# Reading the interface between a minibinder and a DinB family protein

We start with a 93-residue minibinder that lays two strands and nearby loops against its target, a DinB family protein from Bacilli. Every structure and binding effect here, however believable, is computed rather than measured.

The target: MGSNLIKRQFAVTRKSIVSILEGVTPEVFESIPEGFNNNIHWQLGHILSAGELFLFNGQKNLPDNFNENFASGTKPADWTNDVPSVEEILEKLQEQLQRINEISDESLQVQLEKPFIGNKTVGELAAFGAFHEAMHLGQIQILKRLIQSKQA

The starting design: MKVLIKNFEKDEDGNYEGNIIVILDNGLRLPYYVYIDVKDDKPYAELMQMDELQNPAFDKEDREELIKKAKKEIKKALKKEGVNAEKLEVELV

Structure prediction before any mutation:
């Protein structure tokens, strides 16, 4: 699998995130609608956390406690006072995209030490990461629409 | 908590995939995608939550209950396929 295909997928989702959030207020991205357990702020941090996991075999490029607040199974109700802001997360997402754009075709062929969800190579896991990020983009769009429809 | 397995089928590699559906006492249904690697002598299942918008705050006891019940359902399904699942391990990912 060529790295160009994977890079294009992340370019699309990362641009879409920026577009969806244009003009969105803190009230909207902090709201947790009734019946839900997270918000847009969490979704953005989770995308960043997952990007490090799926594409870079680690999460050393994030604050030490970042995953305690944004990894799978976490939620905003459990956050401490010191979670990164939406603006900080968006900045790190742009930095992560630059790193994604530097991924070589050769690195994608490397076998994972342990398969993850049936993915056996770095490239397969990176492609799964693109799928995962697109799923969360859809969740962000729905959260935004739901919250703003109630404010109207 | 009730746990069901759905859409269980063999993939082209000879491993298995499907869905684990967790049904909470209040009726909430939480779907997980499950992938089951049976290529080694220790089958291994990974459960990925599909509905993170309604991710309940599972404490340690709830996570242990989910894993235990999912393991039981997966073992039953693998036994029907003739797969020895005695050493099955299950992980929430």
């Amino acid at each position: 699998m060529g790295s160009n295909l994977i890079k294009r997928q992340f370019a699309v989702t990362r641009k879409s995130i920026v577009s969806i959030l244009e003009g969105v207020t803190p009230e909207v991205f902090e709201s947790i609608p009734e019946g839900f357990n997270n918000n847009i702020h969490w979704q953005l941090g989770h995308i960043l956390s997952a990007g490090e996991l799926f594409l870079f075999n680690g999460q050393k490029n994030l604050p030490d406690n970042f995953n305690e607040n944004f990894a799978s199974g976490t939620k905003p109700a459990d956050w401490t006072n010191d979670v990164p802001s939406v603006e900080e997360i968006l900045e790190k997402l742009q930095e992560q995209l630059q790193r994604i754009n530097e991924i070589s075709d050769e690195s994608l062929q490397v076998q994972l030490e342990k398969p993850f969800i049936g993915n056996k190579t770095v490239g397969e896991l990176a492609a799964f990461g693109a799928f995962h990020e697109a799923m969360h983009l859809g969740q962000i769009q729905i959260l935004k629409r739901l919250i703003q429809s109630k404010q109207a | 908590m009730k746990v069901l397995i759905k859409n269980f089928e063999k993939d082209e590699d000879g491993n298995y995939e499907g869905n684990i559906i967790v049904i909470l006492d209040n009726g909430l249904r939480l779907p997980y995608y499950v992938y089951i690697d049976v290529k080694d002598d220790k089958p291994y299942a990974e459960l990925m939550q599909m509905d993170e918008l309604q991710n309940p705050a599972f404490d340690k006891e709830d996570r242990e209950e989910l894993i235990k019940k999912a393991k039981k359902e997966i073992k039953k399904a693998l036994k029907k396929e003739g797969v020895n699942a005695e050493k099955l391990e299950v992980e929430l990912v």

On the binder's fourth and fifth strands, Y33, Y35 and E46 gather around I117 in a target loop, while M48 meets target F128. In the binder loop that follows, E52 reaches target N38 and H136, and L53 rests against target Q139 and L143.

Each mutant carries one swap in the binder and is compared with the template, our best design so far.

## Around the rim

We begin with M50→L, at a loop methionine that grazes target M135. The ranking hardly moves. Leucine brushes target M135 and Q139, apparently one light touch replacing another. Elsewhere, binder Y44 loses a hydrogen bond to target K114.

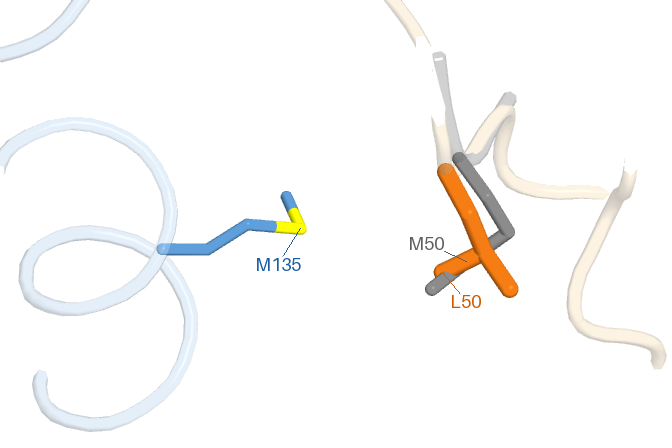
M50→L beside target M135, with the old side chain gray, the new one orange and the target blue. Throughout, dashed lines are the polar contacts of just the one model drawn; the description keeps to bonds found in a majority of the models.

D13→G removes a loop aspartate that forms a salt bridge with target K120. The predicted effect is neutral. Glycine makes no lasting contact, so the bridge probably contributes little, as is common where water competes for the charges.

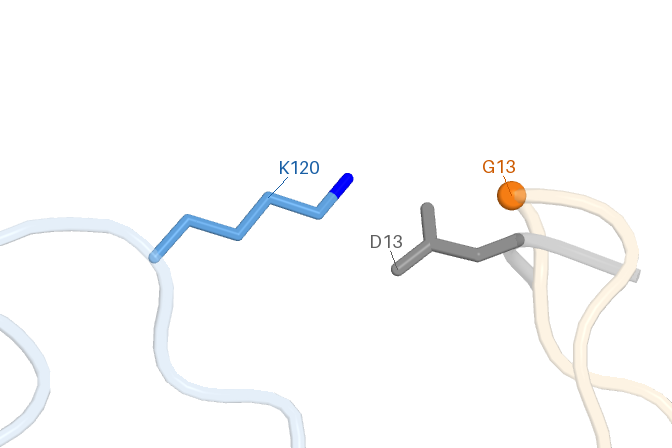
D13→G with target K120.

On the sixth strand, E91→G replaces a glutamate that just reaches target K114. This mutant ranks level with the template. That contact and binder Y44's hydrogen bond both disappear, suggesting that neither matters much.

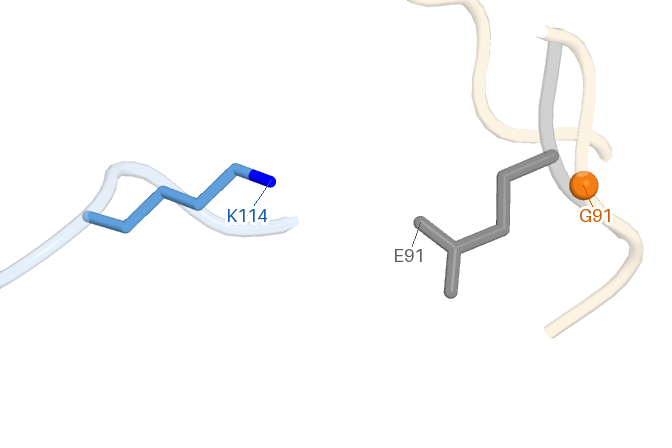
E91→G with target K114.

Y35→F takes the hydroxyl off a fourth-strand ring lying against target I117 and G118. Predicted binding is essentially unchanged. Phenylalanine keeps both contacts, so the hydroxyl seems dispensable. Binder Y44 again loses its hydrogen bond.

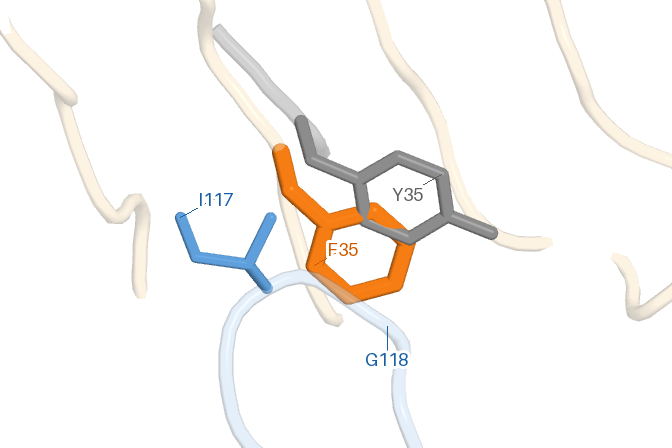
Y35→F with target I117 and G118.

Now take N55→L, at a loop position with a backbone hydrogen bond to target N37. It ranks about the same. Leucine trades that bond for contact with target G35, F36 and N37. Binder E52 gains a hydrogen bond to target S72, while binder Y44 loses its own. Perhaps these changes cancel.

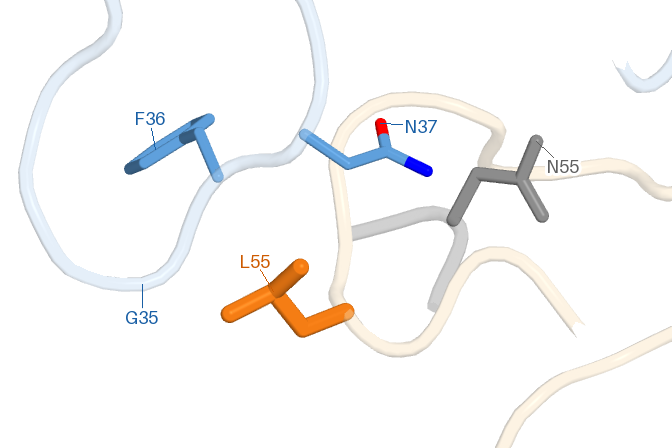
N55→L with target G35, F36 and N37, the old binder laid onto the new pose.

Next door, Q54→M replaces a glutamine that skims target G35. We see no real shift in rank. Methionine only brushes target G35 and N37, probably burying too little surface to matter, and binder Y44's hydrogen bond drops out again.

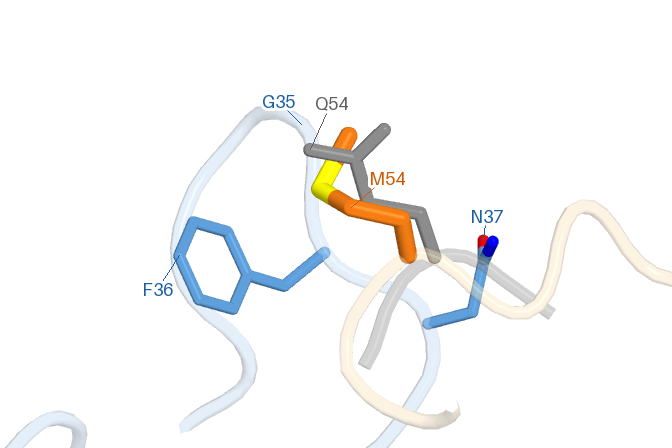
Q54→M with target G35, F36 and N37.

## The fifth strand

E46→L changes a glutamate that sits against target F116 and I117 and hydrogen-bonds to the I117 backbone. The swap is predicted to impair binding. Leucine still touches both residues but cannot make that bond, which likely explains the drop. Binder Y44 also moves its hydrogen bond from target K114 to the backbone of target P115.

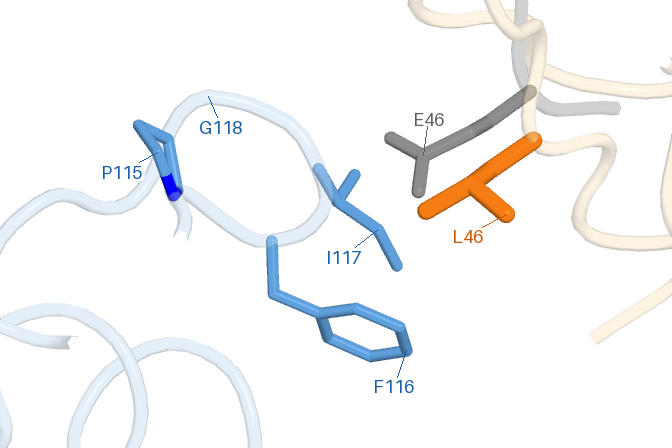
E46→L with target P115, F116, I117 and G118.

What about Y44→L? This tyrosine leans on target K114 as well as hydrogen-bonding to it. The mutant ranks higher and becomes the template. Leucine only grazes that lysine. Earlier mutants suggest the bond is expendable, but the contacts do not explain the gain.

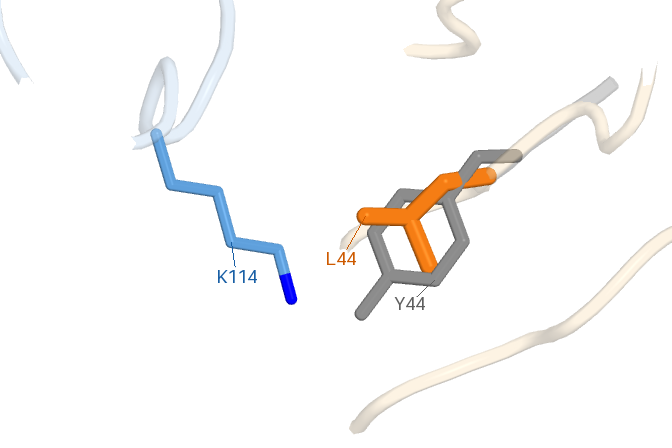
Y44→L with target K114.

## The loop after the fifth strand

F58→S replaces a loop phenylalanine that has no consistent contact with the target. The predicted effect is strongly positive, and S58 joins L44 in the template. Serine lies against target K75 and forms a backbone hydrogen bond with it, while binder A57 gives up its contact there. Binder M50 also settles against target F131. Possibly the small, polar residue lets the loop seat in a way the bulky ring does not.

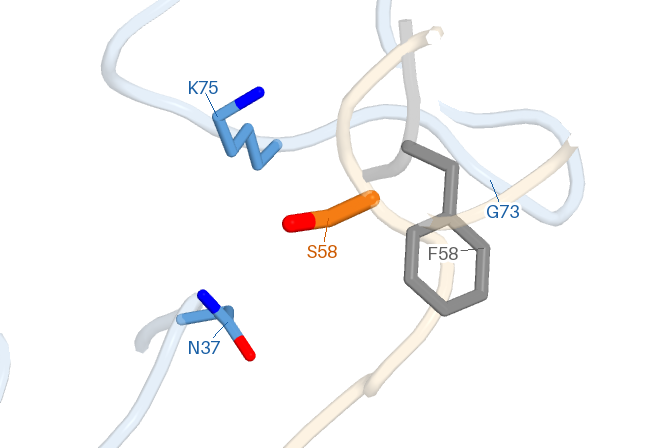
F58→S with target N37, G73 and K75.

With N55→S we revisit the asparagine and its backbone hydrogen bond to target N37. The ranking holds steady, and the template keeps N55. Serine preserves the bond, and binder M50 gains a backbone hydrogen bond to target Q139. Since leucine is also neutral here, this side chain seems to matter little.

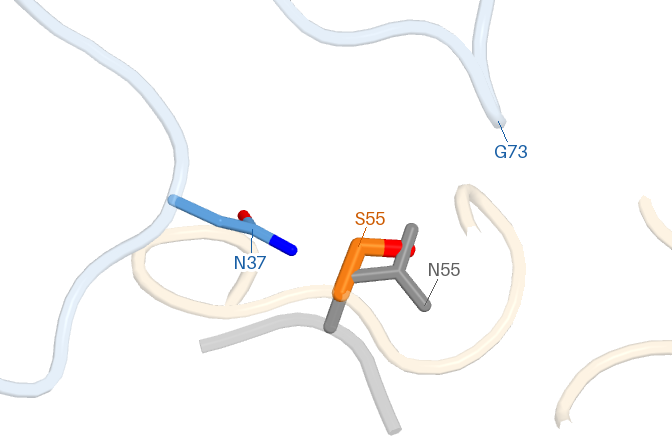
N55→S with target N37 and G73.

## The fourth strand

Y35→P exchanges the ring covering target I117 and G118 for proline. This one ranks lower. Proline reaches only I117 of that pair, and binder E52 loses a contact with target W42. Given that phenylalanine is tolerated, the cause may be the missing ring, proline's poor fit in a strand, or both.

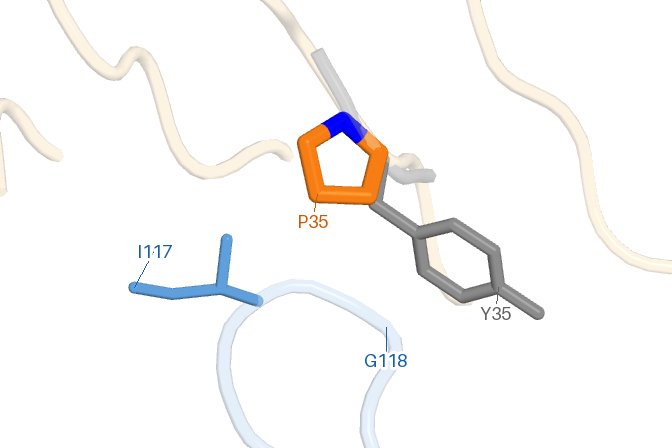
Y35→P with target I117 and G118.

Nearby, Y33→R replaces another tyrosine resting on target I117. The predicted effect is negative. Arginine finds no stable partner, and binder E52 slips off target W42. New contacts form, from binder M48, E52 and S58 to target H132, H46 and N37 respectively, without making up the difference. A flexible, charged side chain is presumably a poor cover for isoleucine.

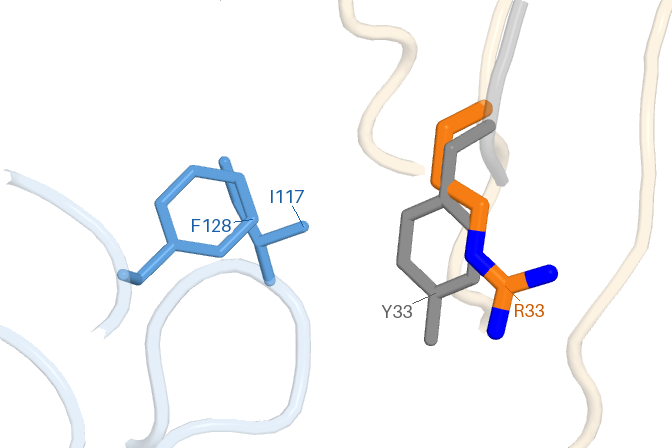
Y33→R with target I117 and F128.

## Against the target's helices

L53→V shortens a loop leucine that nestles among target F36, Q139 and L143, its backbone hydrogen-bonded to that of target N37. Valine ranks lower. All those contacts survive, and binder Q54 and N55 even gain contact with target F36 and N37. The contacts alone offer no explanation, though valine may fill the space less snugly.

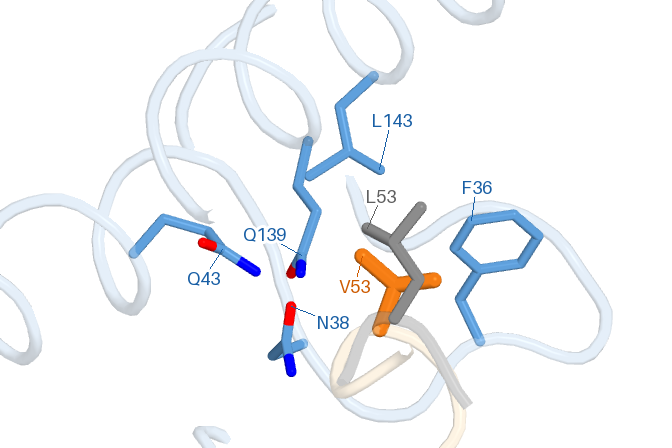
L53→V with target F36, N38, Q43, Q139 and L143.

L53→W puts a much larger side chain among the same neighbours. It is predicted to impair binding. Tryptophan keeps the backbone bond and meets target F36 and Q139, but misses L143. Taken with valine, this suggests a site suited to leucine's size and shape.

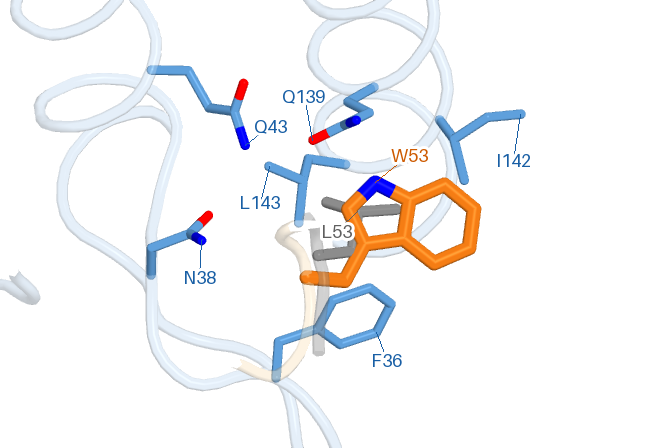
L53→W with target F36, Q139, I142 and L143.

E52→L alters a loop glutamate that touches target W42 and H136, hydrogen-bonds to that histidine, and has a backbone hydrogen bond to target N38. The mutant ranks below the template. Leucine retains the backbone bond and still touches target H136, but loses the bond to it and the W42 contact. Binder S58 gains a hydrogen bond to target N37. The histidine probably prefers a polar partner.

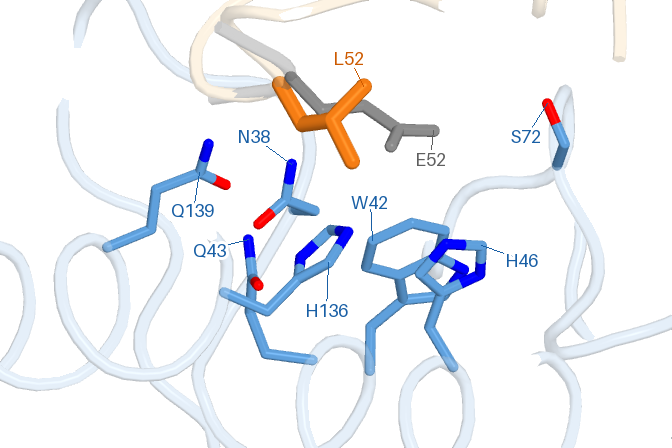
E52→L with target N38, W42, H46 and H136.

## Back at the target's I117 loop

E46→A trims the strand glutamate that lies along target F116 and I117 and bonds to the latter's backbone. Here the predicted effect is negative. Alanine scarcely reaches target I117, and binder M50 loses target F131. Both alanine and leucine lack the hydrogen bond, which points to the carboxylate as the useful feature.

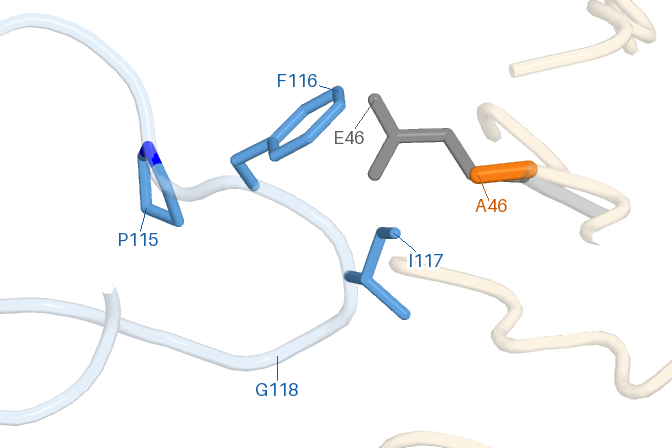
E46→A with target P115, F116, I117 and G118.

## The whole interface

The best design carries Y44→L and F58→S. It ranks far higher than the start, and its interface is predicted with confidence.

Its sequence: MKVLIKNFEKDEDGNYEGNIIVILDNGLRLPYYVYIDVKDDKPLAELMQMDELQNPASDKEDREELIKKAKKEIKKALKKEGVNAEKLEVELV

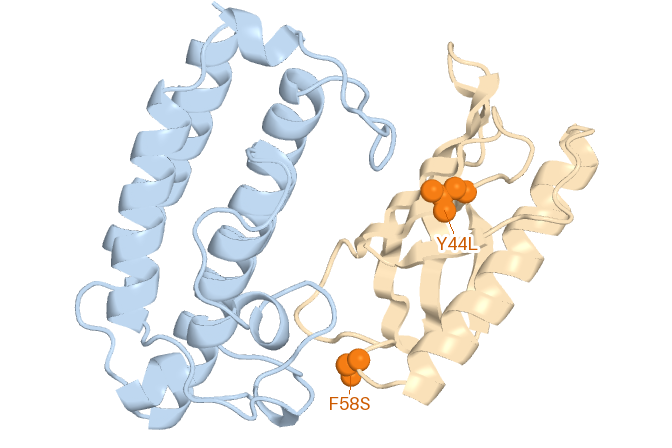
The final complex, with the target pale blue, the binder pale orange, and binder L44 and S58 as orange spheres.

So what does this target want? Around its I117 loop, the predictions favor aromatic rings at binder positions 33 and 35, and a glutamate at 46 to bond with the target backbone. By its helices, they favor glutamate at binder position 52, facing target H136, and a medium-sized hydrophobic leucine at 53. They prefer leucine to tyrosine at 44 and, strongly, serine to phenylalanine at 58, beside target K75.

Binder positions 13, 50, 54, 55 and 91 tolerate the swaps tried. What the predictions argue against is making either key glutamate nonpolar, putting arginine at 33 or proline at 35, and shrinking or enlarging the leucine at 53.